Designing a minibinder against the DNA repair protein RadC from Bacilli

Target sequence: MQPIFEVLRIKQEIREVSASFVVHKIYNPKNVAELATAYIADEDREVFLVMMLNTKNEVVGLHRAHVGSLNASIVHPREVMKAAILNNAASIIVSHQHPSGDTTPSREDIEVTKRLAEAGKIIGIEVLDHVIVSYTGNYVSMKEKGYL

Starting binder sequence: GKSREERRAERIERAKELFKELRELLREAEEGESASEWSSDEGWYPKARLKRIILELLDAIDEIDNEEIAERRFERVEKRLEEYLKSAEAKASQ

Structure prediction before any mutation:
């Protein structure tokens, strides 16, 4: 064994979500939209949200994979899956908002969804859904639309 | 000869096997929560090494369509995993 070690930047700073949040069991896309809206509704920037689930489909962790302008070239499956792997997620759900209020999936949303689904199959962490939300309370499930 | 699609599929299956093994090893290392004590005593950092290997495998997947780069990165990952397993066996036999 070599005595020399490589130093990795693998330490995450994790905080407990405020006491007003409870562990959410996910039954349907509306549950996802409610959690995503509650978590990112006060943000004045676009957030790509990763929900890490246990084997009981309970959300046990949240990660903001991207903050700011969102497009397919910036949201890379590597960055989404990094958090899921490091925190031993059984599966993930991803969400982001359309500030316009129009939840119609863009071409880029569809491509990101397909790339994430493929990466999840390779890694062994299933992407259960990608839910697009808006301030209006509207949402679109990419799984319901057949993109997953 | 194999088509480009068939060689890509083989690389994907190779990656799936490596992720499965690496994630299981990481879960085992994390279940030993007090492992940080014997890591500091022996200079052994199994979680950090496994996480680094996993991140290198993600880098290989990023280049899955570039056969030369992907193969070089998979070989590096496999070598690092082999070195990890040898170190873990040596540690277990102490």
């Amino acid at each position: 064994m070599q005595p020399i070690f490589e130093v990795l930047r693998i330490k995450q700073e994790i905080r407990e979500v405020s006491a007003s949040f409870v562990v959410h069991k996910i039954y349907n896309p509306k549950n996802v939209a409610e959690l995503a809206t509650a978590y990112i509704a006060d943000e004045d920037r676009e957030v790509f949200l990763v929900m890490m689930l246990n084997t009981k489909n309970e959300v046990v962790g949240l990660h903001r994979a991207h903050v700011g302008s969102l497009n397919a070239s910036i949201v890379h499956p590597r960055e989404v899956m990094k958090a899921a792997i490091l925190n031993n997620a059984a599966s993930i759900i991803v969400s982001h908002q359309h500030p316009s209020g129009d939840t119609t999936p863009s071409r880029e949303d569809i491509e990101v969804t397909k790339r994430l689904a493929e990466a999840g199959k390779i890694i062994g962490i299933e992407v259960l859904d990608h839910v697009i939300v808006s301030y209006t309370g509207n949402y679109v499930s990419m799984k319901e639309k057949g993109y997953l | 000869g194999k088509s480009r699609e068939e060689r890509r599929a083989e690389r994907i299956e190779r990656a799936k096997e490596l992720f499965k093994e690496l994630r299981e090893l990481l879960r085992e290392a994390e279940e030993g929560e007090s492992a940080s004590e014997w890591s500091s005593d022996e200079g052994w950092y199994p979680k950090a090494r496994l996480k680094r290997i996993i991140l290198e495998l993600l880098d290989a997947i990023d280049e899955i369509d570039n056969e030369e780069i992907a193969e070089r990165r998979f070989e590096r990952v496999e070598k690092r995993l082999e070195e990890y397993l040898k170190s873990a066996e040596a540690k277990a036999s102490q």

All structures and effects on binding below are computational predictions, and none has been measured.

1. In the starting binder, Arg8 forms a salt bridge with target Glu118, Leu26 grazes target Asn88, and Ile54 and Ile61 rest against target Ile85 and Ile122, respectively. Would R8E/L26Q/I54V/I61T make the binder better? Probably not; it looks worse. The variant cannot be placed reliably on the target. Glu8 may repel the target's glutamate, and the other replacements reduce hydrophobic surface, but their effects cannot be separated.

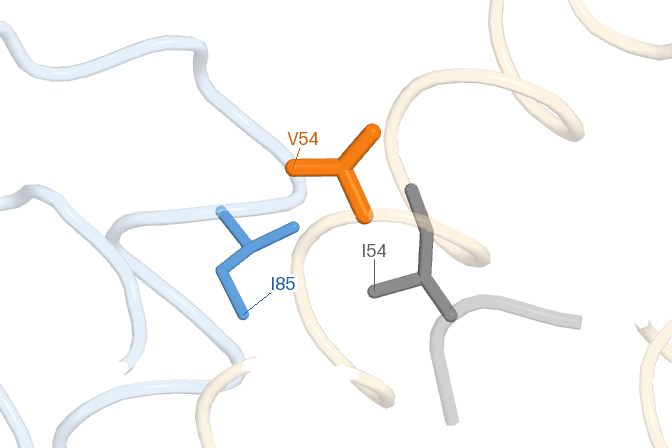
I54V beside target Ile85, overlaid on the parent's pose, with the old side chain gray, the new one orange and the target's residue blue. Throughout, dashed lines are the polar contacts of just the one model drawn; the discussion ignores those that don't recur across predictions.

2. Binder Leu55 lies against target Lys82, and binder Asp59 pairs with target Arg78. If L55Q/D59A were adopted, would it be worth keeping? No, predicted binding declines. No dependable binding geometry emerges, plausibly because alanine cannot maintain the salt bridge.

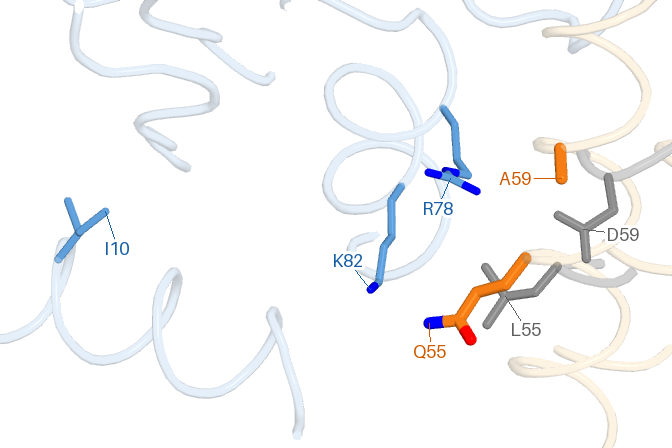
L55Q/D59A with target Ile10, Arg78 and Lys82.

3. Binder Ala15 brushes target Ile122, while binder Phe19 covers target Ile122 and Ile123. Does A15M/F19W outperform the parent sequence? No, it is predicted to underperform. Its contacts are uncertain, though two larger side chains a helical turn apart may crowd this hydrophobic patch.

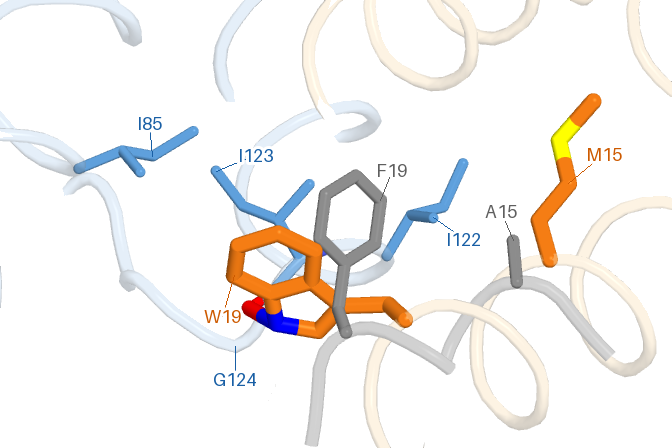
A15M/F19W with target Ile85, Ile122, Ile123 and Gly124.

4. Binder Arg23 hydrogen-bonds to the backbone of target Ala89, Ile123 and Gly124, and binder Leu58 contacts target Arg78, Ile85 and Ile123. Binder Arg8 pairs with target Glu118; binder Ala48 has no regular partner. Is R8E/R23K/A48M/L58M affinity-enhancing, affinity-reducing or affinity-neutral? Affinity-reducing, by prediction. The binder's position is unresolved. One possible cause is that lysine cannot reproduce arginine's broad spread of hydrogen bonds.

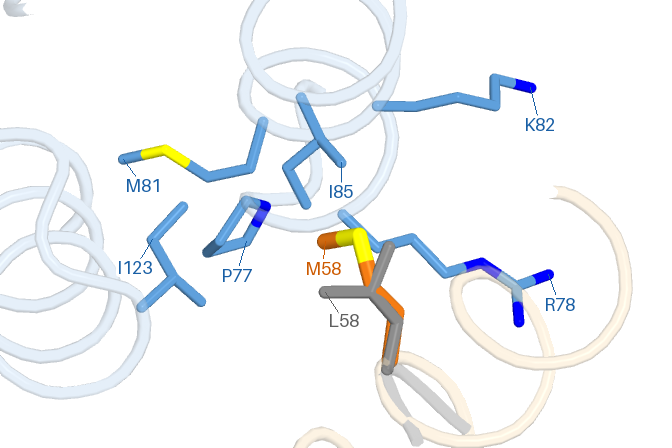
L58M with target Arg78, Met81, Lys82, Ile85 and Ile123.

5. Binder Ile12 touches target Ile122 and binder Asp59 pairs with target Arg78, whereas binder Ala48 and Arg80 make no lasting contact. Should I12F/A48E/D59N/R80G be a priority to make? No, expected binding falls. There is no trustworthy complex to inspect, but asparagine removes a paired charge, and glycine could loosen the binder's third helix.

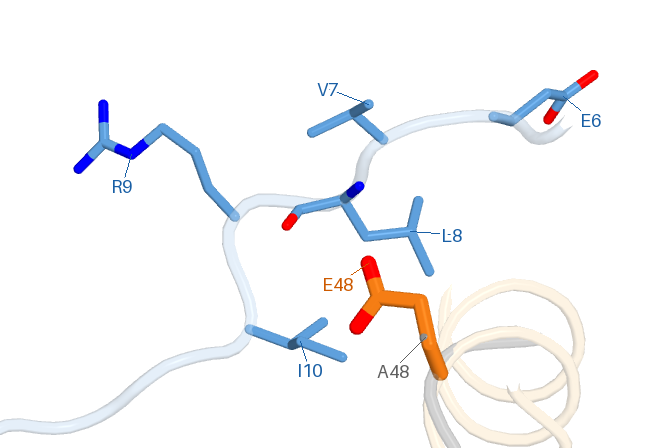
A48E overlaid on the parent's pose, with target Glu6 through Ile10.

6. Binder Ala15 and Phe19 both meet target Ile122, and the phenylalanine also reaches target Ile123. Would A15G/F19L improve the binder? Probably not; it looks worse. The model settles on no clear arrangement. Leucine may cover the patch less fully than the flat ring, and glycine tends to destabilize helices.

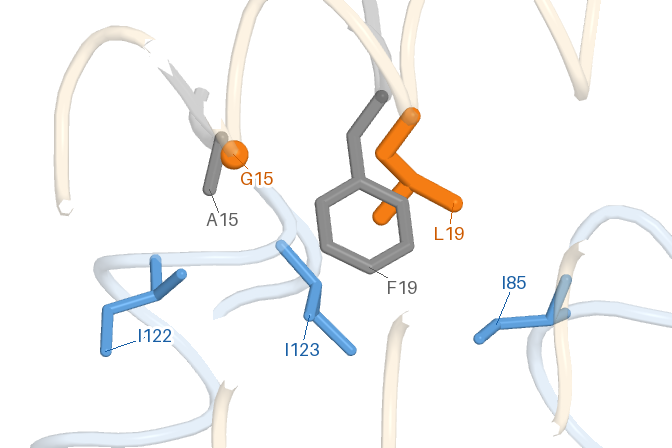
A15G/F19L with target Ile85, Ile122 and Ile123.

7. Binder Lys16 leans on target Ile122, and binder Leu58 on target Arg78, Ile85 and Ile123. Binder Arg52 skims target Leu8, while binder Arg27 has no steady partner. Would K16A/R27K/R52Y/L58F be worth keeping? No, computed binding declines. The new contacts cannot be assigned; lost packing at binder position 16 or excess bulk at 58 could contribute.

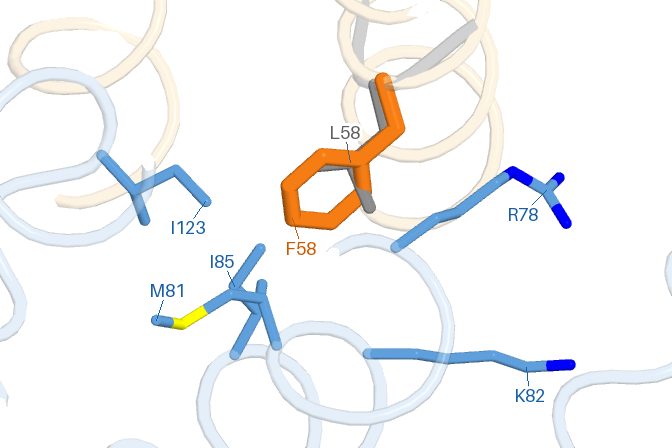
L58F overlaid on the parent's pose, with target Arg78, Met81, Lys82, Ile85 and Ile123.

8. Binder Leu55, in the second helix, rests on target Lys82, and binder Arg80 makes no consistent contact. Does L55D/R80W outperform the parent sequence? Yes, it is predicted to, and it becomes the parent sequence. Asp55 forms salt bridges with target Arg78 and Lys82, plus a backbone hydrogen bond with that arginine. Binder Phe19 gains target Ile85, although binder Leu58 loses target Ile85 and Ile123, and binder Arg23 loses its bond to the latter. Since Trp80 does not engage the target, charge pairing is the likelier explanation.

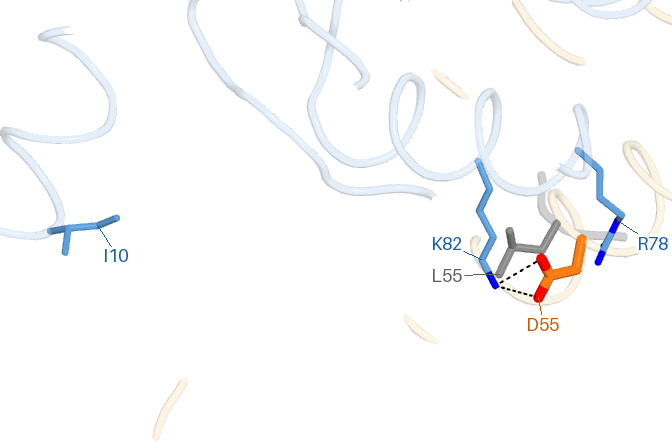
L55D with target Ile10, Arg78 and Lys82.

9. Binder Leu26 now sits against target Ile85 and Leu86, and binder Leu58 against target Lys82. Does L26A/L58Q enhance affinity, reduce it or leave it alone? It greatly reduces predicted affinity. No convincing complex forms in the model, perhaps because alanine is too short and glutamine too polar to replace the leucines' packing.

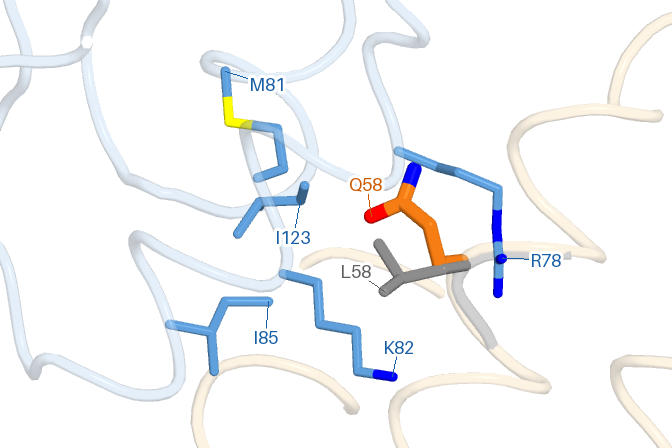
L58Q overlaid on the parent's pose, with target Arg78, Met81, Lys82, Ile85 and Ile123.

10. Binder Phe19 nestles among target Ile85, Ile122 and Ile123, while binder Arg27 just reaches target Asn88. Should F19Y/R27N be prioritized? No, predicted binding falls sharply. Placement is uncertain, but burying tyrosine's hydroxyl among isoleucines would probably be costly.

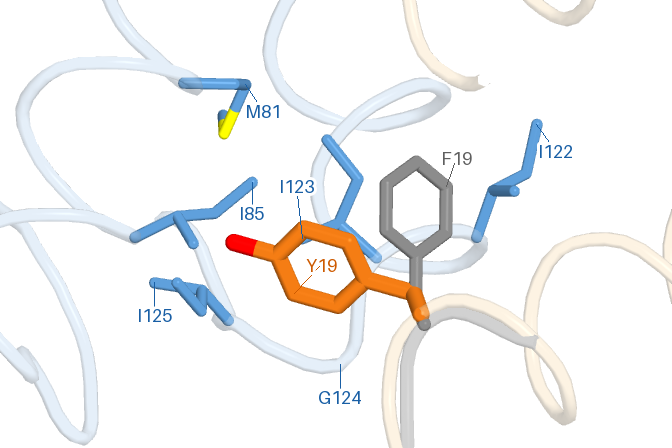
F19Y overlaid on the parent's pose, with target Met81, Ile85, Ile122 and Ile123.

11. Binder Lys16 contacts target Ile122, and binder Glu30 hydrogen-bonds to target Asn88. Would K16R/E30L make a better binder? Probably not; it looks worse. The interface is poorly defined, possibly because leucine's side chain cannot supply that hydrogen bond.

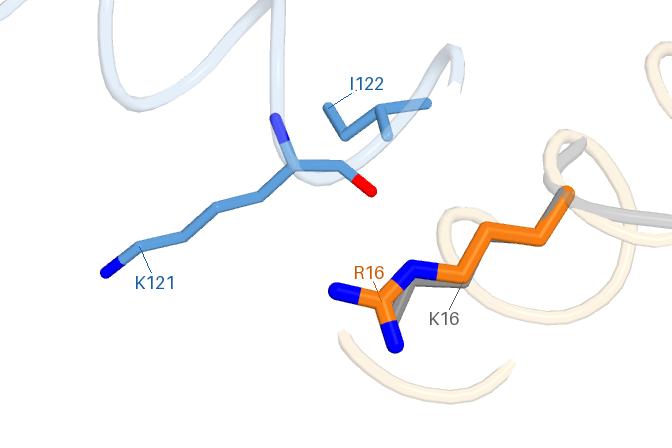
K16R overlaid on the parent's pose, with target Lys121 and Ile122.

12. Binder Asp59 and Asp62 both form salt bridges with target Arg78. Binder Leu58 touches target Lys82, and binder Arg27 grazes target Asn88. If adopted, would R27F/L58V/D59E/D62N deserve to stay? No, modelled binding declines steeply. Without a reliable structure the cause is unclear, though shortening residue 58 while altering both acids may spoil the second helix's fit.

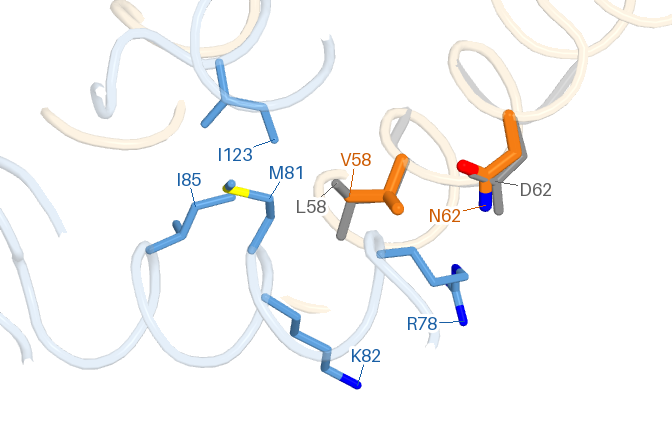
L58V/D62N overlaid on the parent's pose, with target Arg78, Met81, Lys82, Ile85 and Ile123.

13. Binder Lys51 touches target Leu86, close to the like charge of target Lys82. Binder Lys16 and Glu30 meet target Ile122 and Asn88, respectively; binder Glu21 has no regular contact. Does K16R/E21V/E30A/K51Q beat the parent sequence? No, it is expected to underperform. Arg16 keeps its packing and bonds to the backbone of target Lys121, Gln51 retains target Leu86 without the repulsion, and Val21 stays uninvolved. Ala30 loses the hydrogen bond to target Asn88, which may outweigh those gains.

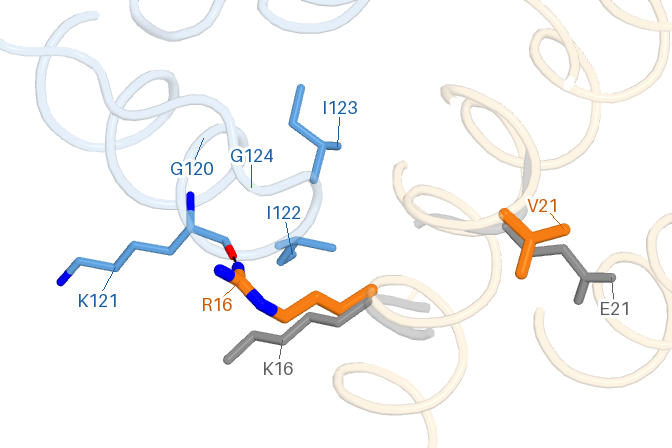
K16R/E21V with target Gly120 through Gly124.

14. Binder Ile12 and Ile61 both contact target Ile122, binder Glu30 bonds to target Asn88, and binder Ser39 lies in a loop with no steady contact. How should I12K/E30T/S39P/I61V be classed: affinity-enhancing, reducing or neutral? Strongly enhancing, by prediction, and it becomes the parent sequence. Lys12 and Val61 still touch target Ile122, and the lysine adds a salt bridge with target Glu118. Thr30 preserves the hydrogen bond, while Pro39 remains unengaged. Binder Arg23 regains the backbone of target Ile123, and binder Asp55 now also packs against target Lys82. Lysine's hydrocarbon stem and charged tip seem well suited here, but no replacement can be credited alone.

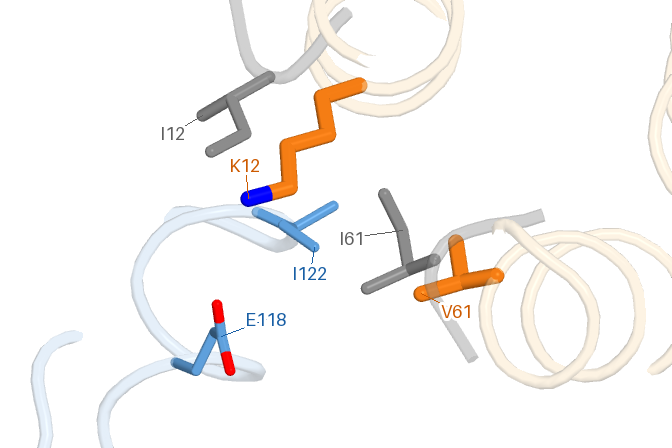
I12K/I61V with target Glu118 and Ile122.

15. Binder Leu26 lies on target Ile85 and Leu86, and binder Asp62 pairs with target Arg78. Does L26V/D62L merit priority? Yes, predicted binding rises, making this the parent sequence. The binder shifts: Val26 keeps both partners, Leu62 lies against target Arg78, and binder Asp55 loses its backbone hydrogen bond with that arginine. With binder Asp59 still supplying a countercharge, nonpolar packing may serve better than another acid, although valine may also contribute.

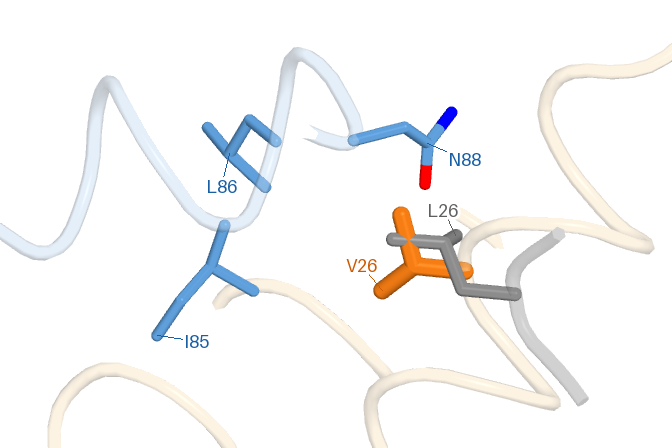
L26V with target Ile85, Leu86 and Asn88.

16. Binder Lys51 now only skims target Lys11 and Lys82, and binder Glu63 has no lasting contact. Would K51Q/E63D make the binder better? Probably not; it looks about the same, so the parent sequence stays. Gln51 brushes target Lys82 and Leu86, and Asp63 finds no partner, suggesting that both are peripheral.

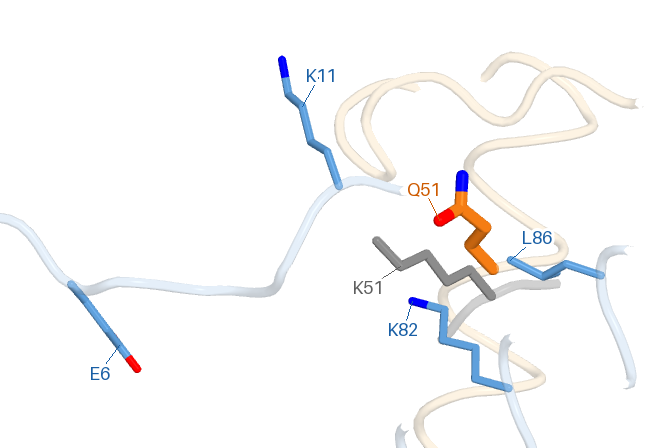
K51Q with target Glu6, Lys11, Lys82 and Leu86.

17. Binder Lys16 rests on target Ile122, while binder Gly43, in a loop, makes no regular contact. Would K16R/G43T be worth adopting? No, predicted binding declines. The binder moves, yet Arg16 keeps the same partner and Thr43 gains none, so the contacts do not explain the loss.

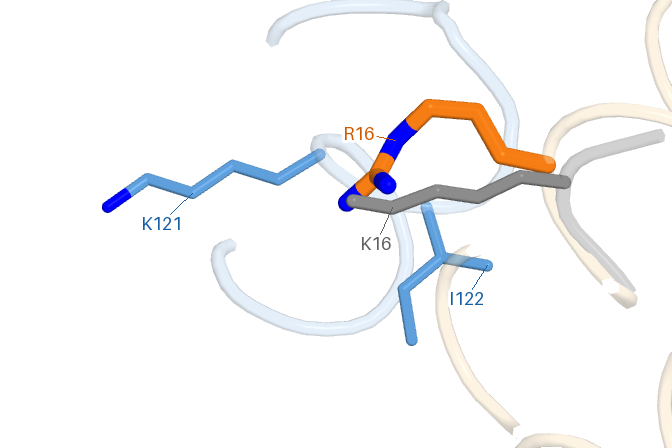
K16R with target Lys121 and Ile122.

18. Binder Phe19 contacts target Ile85, Ile122 and Ile123, and binder Val26 target Ile85 and Leu86. Binder Asp55 pairs with target Lys82, which binder Lys51 grazes. Does F19I/V26L/K51Q/D55G outperform the parent sequence? No, it is predicted to fall far short. In a shifted pose, Ile19 misses target Ile122, Leu26 scarcely reaches target Leu86, and Gly55 trades the salt bridge for a backbone hydrogen bond with target Arg78. Binder Arg23 and Thr30 also lose hydrogen bonds. New packing, including Gln51 against target Ile10 and Leu86, apparently cannot compensate.

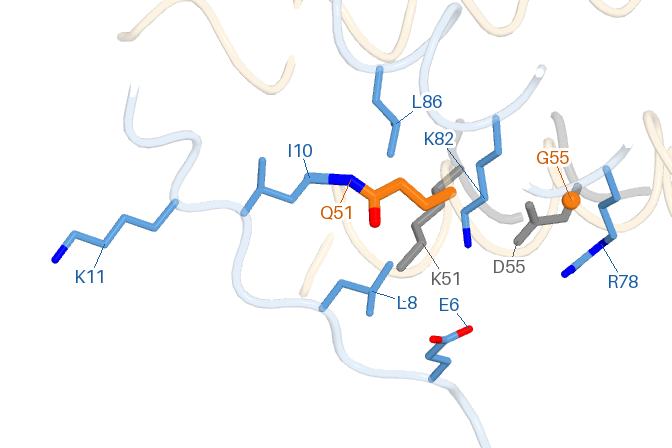
K51Q/D55G with target Ile10, Arg78, Lys82 and Leu86.

The best design comes from trial 15 and carries I12K/L26V/E30T/S39P/L55D/I61V/D62L/R80W. Its interface is confidently modelled, and its predicted binding is far better than the starting binder's.

Final sequence: GKSREERRAERKERAKELFKELRELVREATEGESASEWPSDEGWYPKARLKRIIDELLDAVLEIDNEEIAERRFERVEKWLEEYLKSAEAKASQ

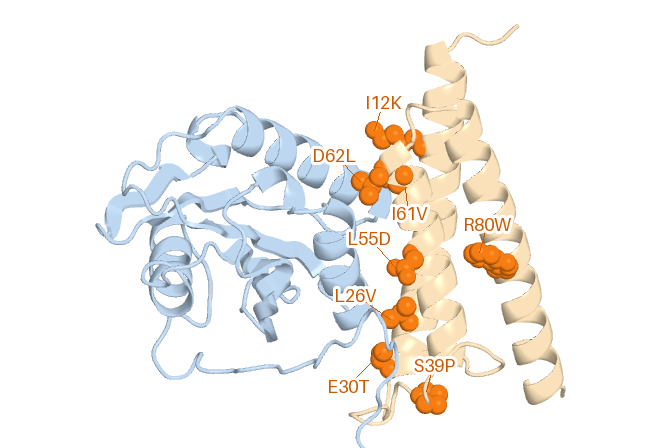
The final complex, with the target pale blue, the binder pale orange and side chains that differ from the start as orange spheres.

Against RadC, the predictions favor two helices covering the hydrophobic patch of target Ile85, Leu86, Ile122 and Ile123. On the binder, that means phenylalanine at 19 and medium-sized aliphatic residues around it: Val26, Ile54, Leu58 and Val61.

They also favor matching the polar rim. Binder Arg8 and Lys12 offer positive charge to target Glu118, binder Asp55 and Asp59 offer negative charge to target Lys82 and Arg78, and binder Leu62 packs beside that arginine. Binder Arg23 hydrogen-bonds to the target's backbone, and binder position 30 suits a side chain, such as threonine, that can bond to target Asn88.

The predictions disfavor variants that replace binder Phe19, Leu58 or Lys16, remove the acids at 55 or 59, reverse the charge at 8, or make 30 nonpolar. Because every trial combined replacements, these preferences at individual positions remain inferences.